# Reshaping a minibinder against an S24/S26 family peptidase

A tryptophan sits in a loop between helices of our target, an S24/S26 family peptidase from Lachnospiraceae. A 78-residue minibinder is modelled against it and the surrounding surface. All structures and changes in binding here come from computation, with nothing measured in a laboratory.

Target: MVIFDTEEYIDSLISVLQEGREVPLLVVGHSMEPFLVHERDTVLLSPVSRMLRKGDIALFKRNNGQYILHRIYKIKDNVVYFVGDNQNLCDVEGPIKIEQICAMVYSAKRHGMEIHETDFIWRFFQREWLWTIRWRPYMKKLLALAYRNK

Starting binder: SKDKEIGSVFERIIEVIEKRKISNKQTLKVLAALFPMQRKDPDEDMEEKKKEVQKKIDKIEDPDLKSLLKQLKFLFLN

The predicted pose of the binder on its target:
């Protein structure tokens, strides 16, 4: 894998998004596991085109310039709070201003298969996984047990 | 507290599944059906949803696991 300056590369992708086009982005990092896995999965970045909702996946830029791909935990008073699928309740990040949100994710390539917001696995992580964040360590263990060589 | 009780039941469920090497796919289906019922939506028919969760629990063959999932259902709904 040829590695570019991450900020510069994503800045160029944002230019494409601003033209109204969608662009693929390889998932890098572990914070969206087990739903999106480091260097296994690719998301399709889309322009922000609809009202933001709890459970949506978005790309945002932190004040320090880092680009982060996480799930919306809640929206309040025109700011957004995010959490990764691999994180805990204490890791919820915000307030993030709406203008810091660069792209949304409405589809992805997961395990080499295209998935969309209407698929069961997508809705499970969007809803049940997020709703049970208080018990996230137990839920991670249960999923890990499901994938052991059985 | 109620959260502590729920955590304890989860720990026991995980222990039973791991020690007895039970597939936890049906357990995950039970949980997927149970967790949305924590939403307080006054327009939803909670009795029909409770029956659907119970049908999924009834498919569990291990009696200890089945009992633990019934306990979890009670704690989530009350």
């Amino acid at each position: 894998m040829v590695i570019f300056d991450t900020e510069e590369y994503i800045d160029s992708l944002i230019s494409v998004l601003q033209e109204g086009r969608e662009v693929p982005l390889l998932v890098v990092g572990h914070s969206m596991e087990p739903f999106l896995v480091h260097e296994r999965d690719t998301v399709l970045l889309s322009p922000v085109s609809r009202m933001l909702r709890k459970g949506d996946i978005a790309l945002f830029k932190r004040n320090n310039g880092q680009y982060i791909l996480h799930r919306i935990y809640k929206i309040k008073d025109n700011v957004v709070y995010f959490v990764g699928d691999n994180q805990n309740l204490c890791d919820v990040e915000g307030p993030i201003k709406i203008e810091q949100i660069c792209a949304m994710v409405y589809s992805a390539k997961r395990h080499g298969m295209e998935i969309h917001e209407t698929d069961f696995i997508w809705r499970f992580f969007q809803r049940e996984w997020l709703w049970t964040i208080r018990w996230r360590p137990y839920m991670k263990k249960l999923l890990a047990l499901a994938y052991r060589n059985k | 507290s109620k959260d502590k009780e729920i955590g304890s039941v989860f720990e026991r469920i995980i222990e039973v599944i791991e020690k007895r090497k039970i597939s936890n796919k049906q357990t995950l289906k039970v949980l997927a059906a149970l967790f949305p019922m924590q939403r307080k939506d006054p327009d939803e028919d909670m009795e029909e949803k409770k029956k659907e969760v119970q049908k999924k629990i009834d498919k569990i063959e291990d009696p200890d696991l089945k009992s633990l999932l019934k306990q979890l259902k009670f704690l989530f709904l009350n």

That tryptophan, W135, initially touches binder residues I6, F10 and F76. The binder's first helix runs along target Y138, K141, L142 and L145, while its second meets F124, E128, T132, M139 and L143. Residues numbered above 78 belong to the target, and the rest to the binder unless stated. Each mutant is built on, and compared with, the best design so far.

## I22→V/K25→L

Would I22→V/K25→L hurt the binder's grip?

Result: No, predicted binding holds steady. In the loop, V22 gains a backbone hydrogen bond to N149, but neighboring N24 loses one to A146, perhaps an even trade. Position 25 makes no lasting contact either way. We keep the starting design.

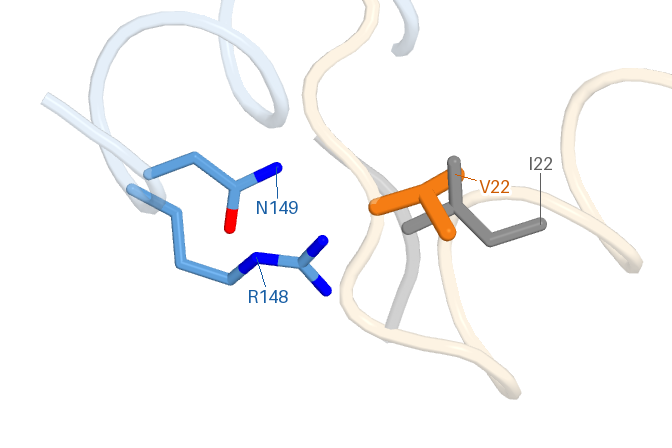
I22→V near target R148 and N149, with the old side chain gray, the new one orange and target residues blue. Only one of the repeated predictions is pictured each time, with dashes for its possible hydrogen bonds; some don't hold up in repeat predictions, and the text doesn't count them.

## I6→Y/F10→Y

If we swap in I6→Y/F10→Y, does the hold change?

Result: Yes, it is predicted to weaken greatly, with no reliable pose. Both original residues touch W135, and F10 also meets Y138, M139 and L142. Extra bulk and polar hydroxyls may suit this greasy patch poorly.

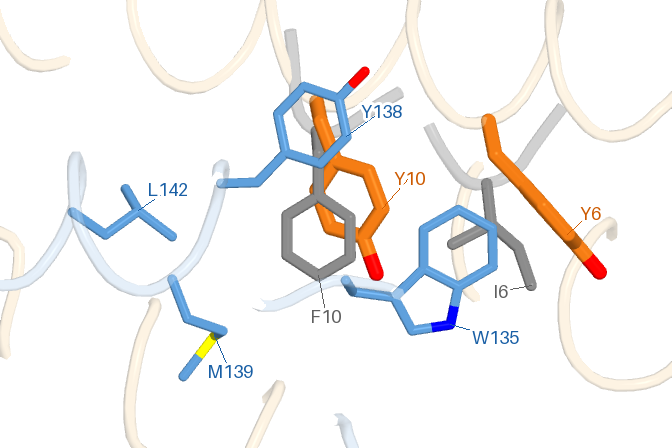
F10→Y and I6→Y beside target W135, Y138, M139 and L142.

## F35→M/P36→V

Does F35→M/P36→V make a better or a worse binder?

Result: A far better one, by prediction. M35 keeps the ring's contacts with E128 and T132, gives up M139, and reaches F124 and W129. V36 touches E128 as proline did. Flexible methionine may fit more closely, and removing proline may steady the second helix. Both mutations carry forward.

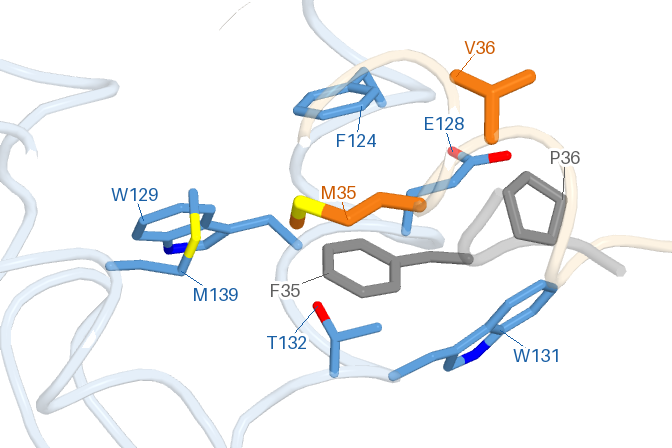
F35→M and P36→V among target F124, E128, W129, W131, T132 and M139.

## E18→W/K25→W

Would E18→W/K25→W loosen the grip?

Result: Yes, the model expects weaker binding. W18 adds R148 to its L145 contact, and W25 trades an unfavorable approach to K150 for packing against L143, A146 and Y147. However, M35 loses F124 and W129, and R39 its salt bridge to E128. Gains at one end may unseat the other.

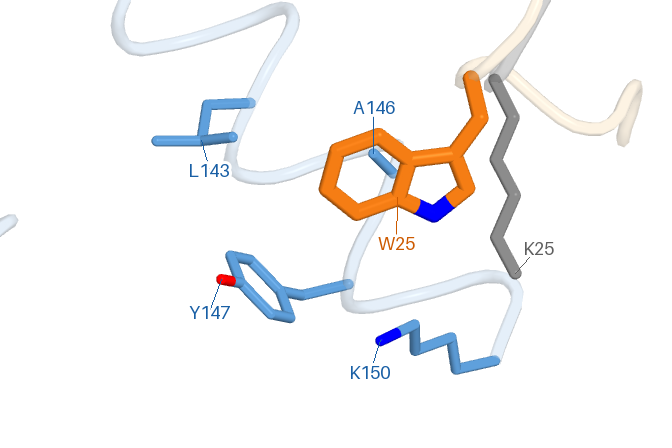
K25→W near target L143, A146, Y147 and K150, with the old binder laid onto the new pose.

## D3→Q/G7→V/F10→M/I17→W

With D3→Q/G7→V/F10→M/I17→W, does the binder hold on differently?

Result: Yes, its predicted hold is far poorer, and its placement uncertain. Glutamine cannot reproduce D3's salt bridge to R134, and F10's ring is gone. G7 and I17 only grazed the target, so larger replacements might crowd it, but we cannot single out a cause.

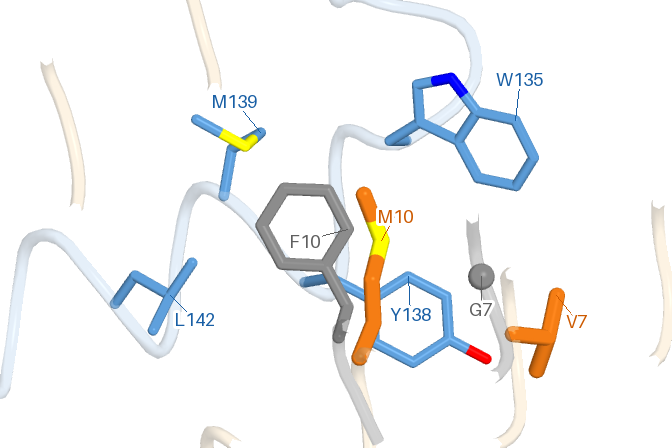
F10→M and G7→V beside target W135, Y138, M139 and L142.

## D3→I/A32→G

Is D3→I/A32→G a change for better or worse?

Result: For worse, in the model. I3 merely brushes R134 and W135, where aspartate formed a salt bridge and packed. G32 loses alanine's contact with F124, and glycine may also loosen the second helix, where M35 lets go of W129.

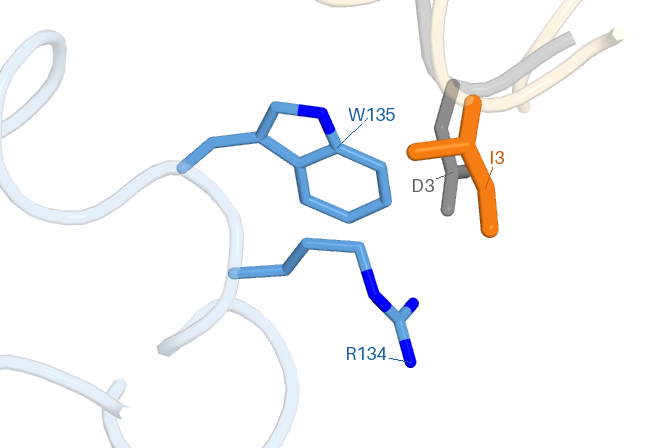
D3→I next to target R134 and W135.

## E11→T/I14→F

Would E11→T/I14→F harm binding?

Result: Yes, severely, by prediction, and no dependable pose emerges. E11 lay against Y138, while I14 nestled among Y138, K141 and L142. A phenyl ring may be too large there, and threonine is less suited to a helix than glutamate.

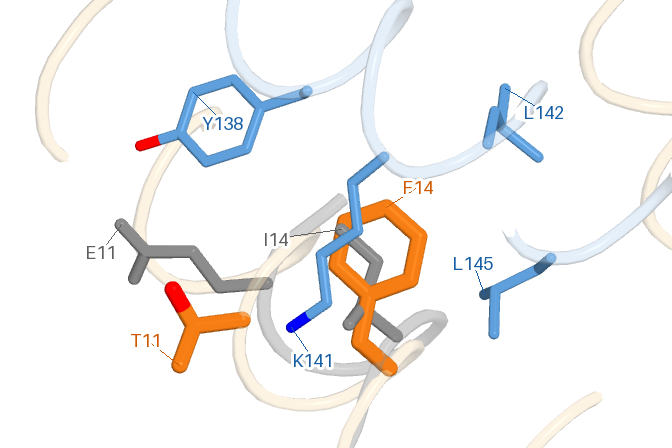
I14→F and E11→T by target Y138, K141, L142 and L145.

## I13→T/I14→L/L28→F/R39→N

Does swapping in I13→T/I14→L/L28→F/R39→N alter the hold?

Result: Yes, the computed hold is much weaker. T13 loses a faint touch on L142, L14 loses Y138, and F28 keeps L143 but loses L142. Neutral N39 stays on W131 without arginine's salt bridge to E128. These losses plausibly add up.

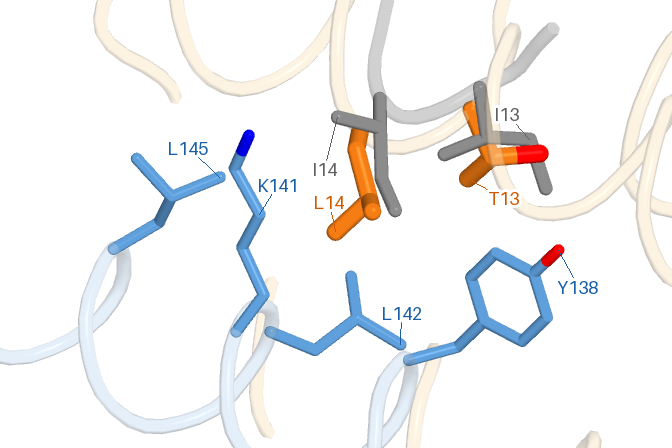
I14→L and I13→T by target Y138, K141, L142 and L145.

## E18→R/V36→A/Q38→K/R39→K

How would you judge E18→R/V36→A/Q38→K/R39→K?

Result: The model calls it a worse binder. R18 still meets L145, but A36 leaves E128 and K38 loses a light touch on T132. K39 keeps W131, forfeits the salt bridge and approaches target K54, which may repel it. M35 again loses F124 and W129.

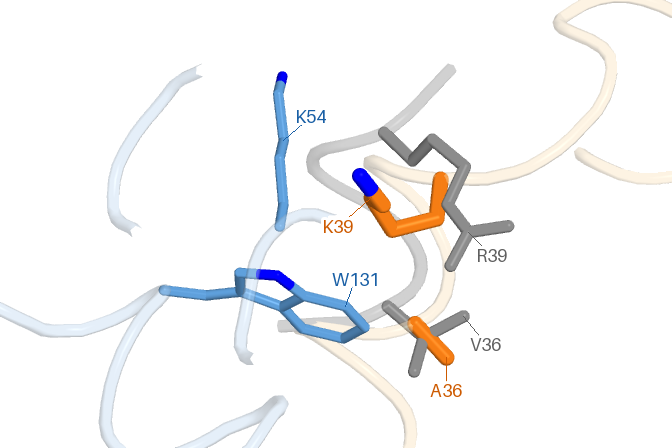
R39→K and V36→A near target K54 and W131, with the old binder laid onto the new pose.

## E18→Q/L28→F

Would E18→Q/L28→F cost the binder some grip?

Result: Yes, binding is expected to weaken. Q18 leaves L145 and only skims R148, while F28 exchanges L142 for F124. M35 loses F124 and W129, and R39 its salt bridge, suggesting that the second helix has shifted.

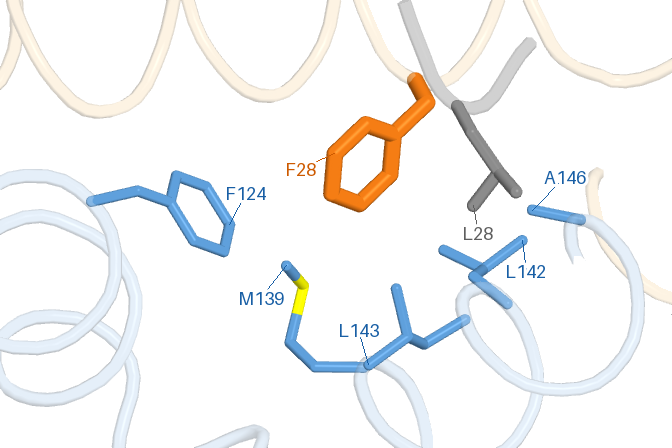
L28→F among target F124, M139, L142, L143 and A146.

## G7→A/F10→M

If we introduce G7→A/F10→M, is the hold any different?

Result: Not really; the prediction is much as before. A7 packs against Y138, which glycine hardly reached. M10 retains W135, Y138 and M139 but loses L142, so a ring seems dispensable, at least alongside A7. Neither mutation is kept.

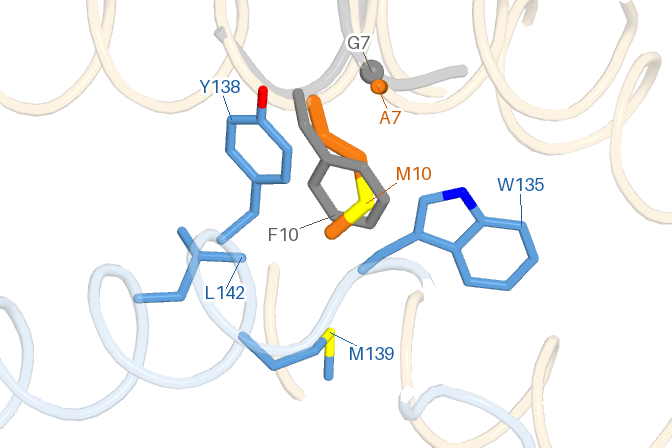
F10→M and G7→A beside target W135, Y138, M139 and L142.

## I6→Y/N24→Y/L28→F/Q38→Y

Does I6→Y/N24→Y/L28→F/Q38→Y yield a better or a worse binder?

Result: A much worse one, as modelled. Y6 keeps W135, Y38 reaches W135 and M139, and F28 again trades L142 for F124. Y24 touches A146 and K150 but lacks asparagine's hydrogen bonds to the backbone of L142 and A146. Added aromatic surface apparently cannot offset what is lost.

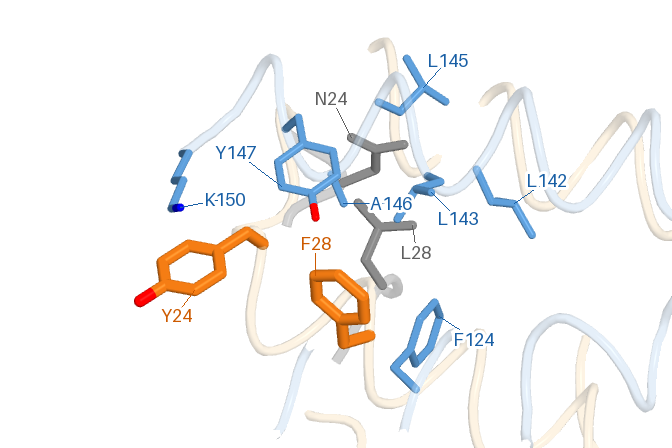
L28→F and N24→Y near target F124, L142, L143, A146 and K150.

## L28→A/M35→F

Would L28→A/M35→F hurt the grip?

Result: Yes, predicted binding drops. Alanine reaches neither L142 nor L143, probably leaving a gap where leucine sat. F35 gains M139 but misses W129, and R39 comes away from W131.

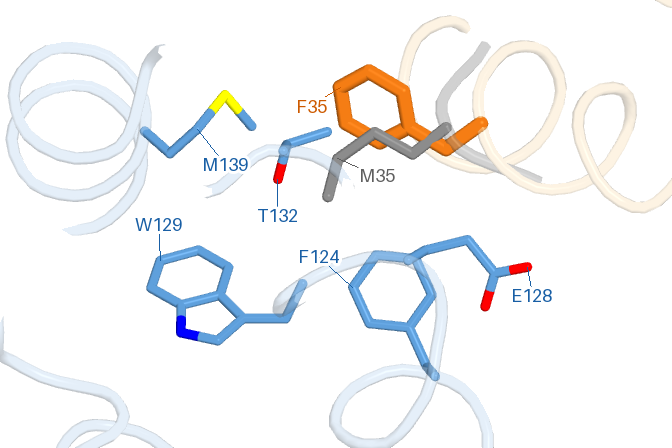
M35→F among target F124, E128, W129, T132 and M139.

## I14→V/I22→E/K25→L/L28→Y

Does the hold change with I14→V/I22→E/K25→L/L28→Y?

Result: Hardly, according to the model. V14 loses Y138, E22 drops a backbone bond to N149, and L25 removes a positive charge near K150. Y28 gives up L143 but hydrogen bonds to the backbone of L142 and A146, perhaps compensating as N24 loses its bond to L142. The best design so far stands.

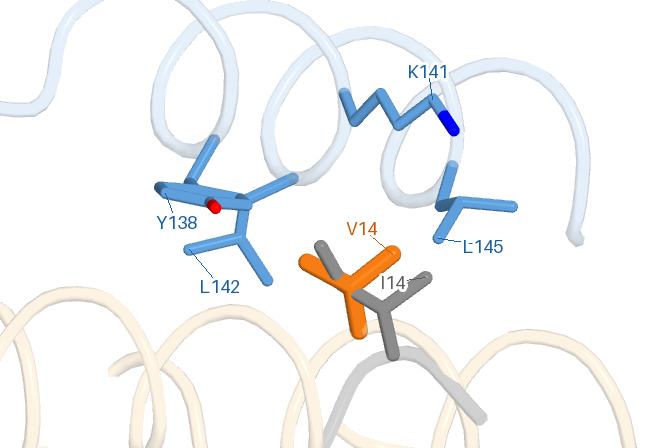
I14→V by target Y138, K141, L142 and L145.

## F10→M/M35→F

Is F10→M/M35→F better or worse?

Result: Worse, by prediction. M10 again loses only L142, whereas F35 keeps T132 but loses F124, E128 and W129. Since M10 was tolerated alongside A7, suspicion falls on position 35, though the comparison is imperfect.

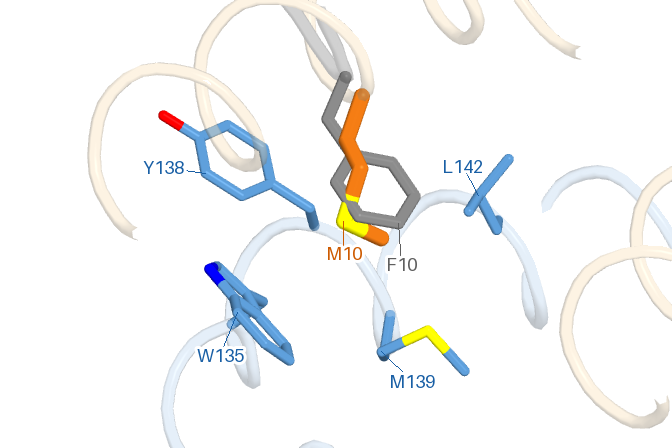
F10→M beside target W135, Y138, M139 and L142.

## V9→T/E18→I/L28→F/M35→F

Would V9→T/E18→I/L28→F/M35→F weaken binding?

Result: Yes, the model expects so. Position 9 stays out of contact, I18 keeps L145, and F28 adds M139 to leucine's contacts. F35 also meets M139 but loses F124 and W129, again suggesting that methionine fits better.

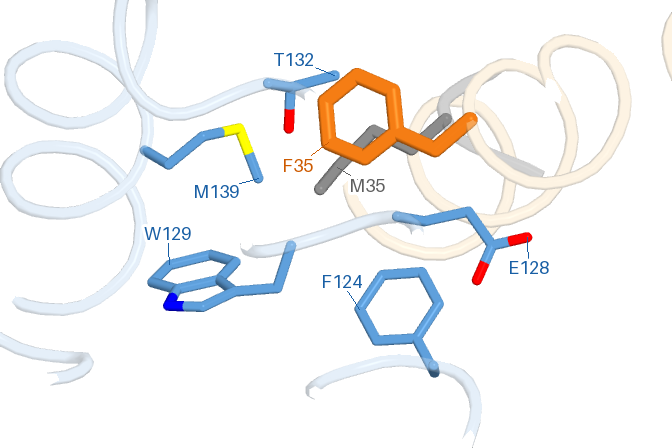
M35→F against target F124, E128, W129, T132 and M139.

## G7→F/R39→E

If we try G7→F/R39→E, does the binder hold differently?

Result: Yes, the predicted hold falls sharply, leaving no trustworthy pose. A ring at position 7 may collide with W135 and Y138, which glycine just brushed. Glutamate at 39 could turn arginine's attraction to E128 into repulsion.

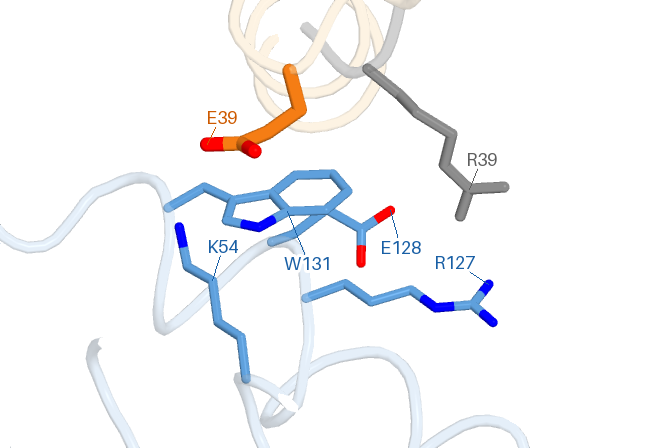
R39→E near target K54, R127, E128 and W131.

## I17→V/K21→Q

Does I17→V/K21→Q give a better or a worse binder?

Result: A better one, by prediction. V17 packs against L145, which isoleucine only grazed, and I13 settles against L142. Q21 loses lysine's faint contact with N149. Shedding positive charge near R148 and K150 might help, though these small contact changes explain little. Both mutations carry forward.

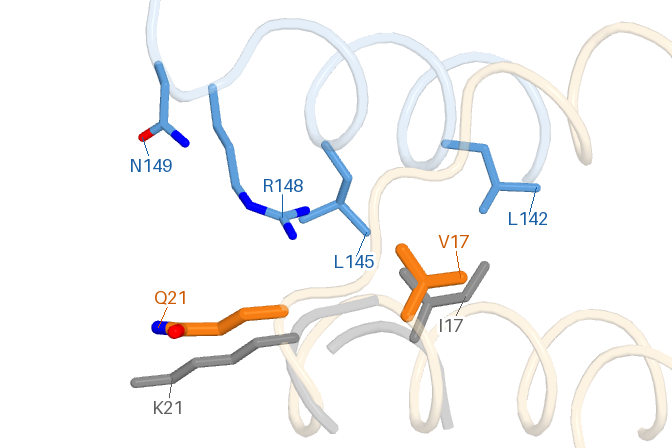
I17→V and K21→Q near target L142, L145, R148 and N149.

## D3→S/E11→Q/L31→I/Q38→Y

Would D3→S/E11→Q/L31→I/Q38→Y hurt the grip?

Result: No, it is predicted to improve. S3 exchanges the R134 salt bridge for a backbone hydrogen bond to W135, and Y38 packs against W135 where glutamine had no lasting contact. I31 keeps M139, while Q11 eases away from Y138. Enclosing the tryptophan more fully may help, though no mutation is isolated. All four are kept.

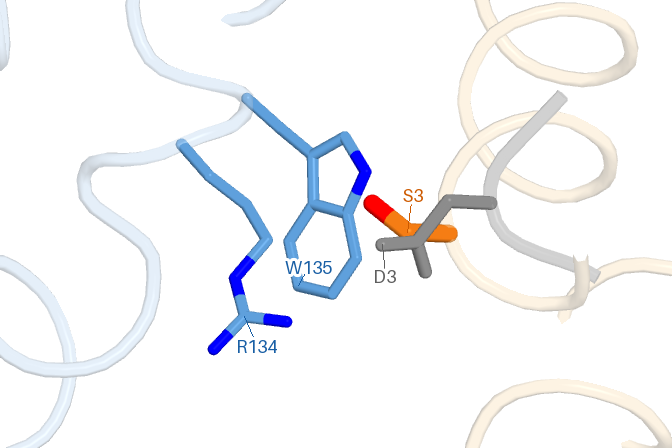
D3→S next to target R134 and W135.

## What this target wants

The best design overall combines F35→M/P36→V, I17→V/K21→Q and D3→S/E11→Q/L31→I/Q38→Y. It is predicted to bind far better than the start, with a confidently modelled interface.

Final binder: SKSKEIGSVFQRIIEVVEKRQISNKQTLKVIAALMVMYRKDPDEDMEEKKKEVQKKIDKIEDPDLKSLLKQLKFLFLN

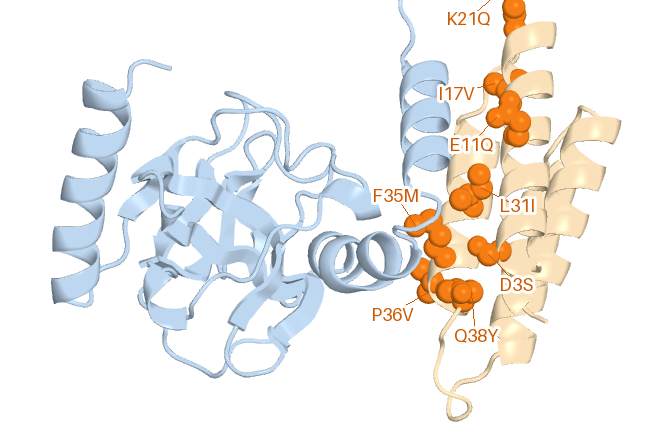
The final complex, with the target pale blue, the binder pale orange and side chains that differ from the start as orange spheres.

The predictions favor surrounding target W135 with binder I6, F10, Y38 and F76. Along the hydrophobic face from Y138 to L145, they favor modest aliphatic side chains: I14, V17, L28 and I31. Toward F124, E128 and W129, they favor flexible M35 flanked by A32 and V36.

Polar residues secure the edges. N24 bonds to the target's backbone, E18 pairs with K141 in the final model, and R39 rests on W131. Every mutant replacing one of these fares worse, though always alongside other mutations.

With the same caution, the predictions argue against tyrosine at 6, anything larger than alanine at 7, phenylalanine at 14, 28 or 35, and shrinking 28 or 32. They favor a snug fit of both helices over bulk that adds contacts in one place and costs them in another.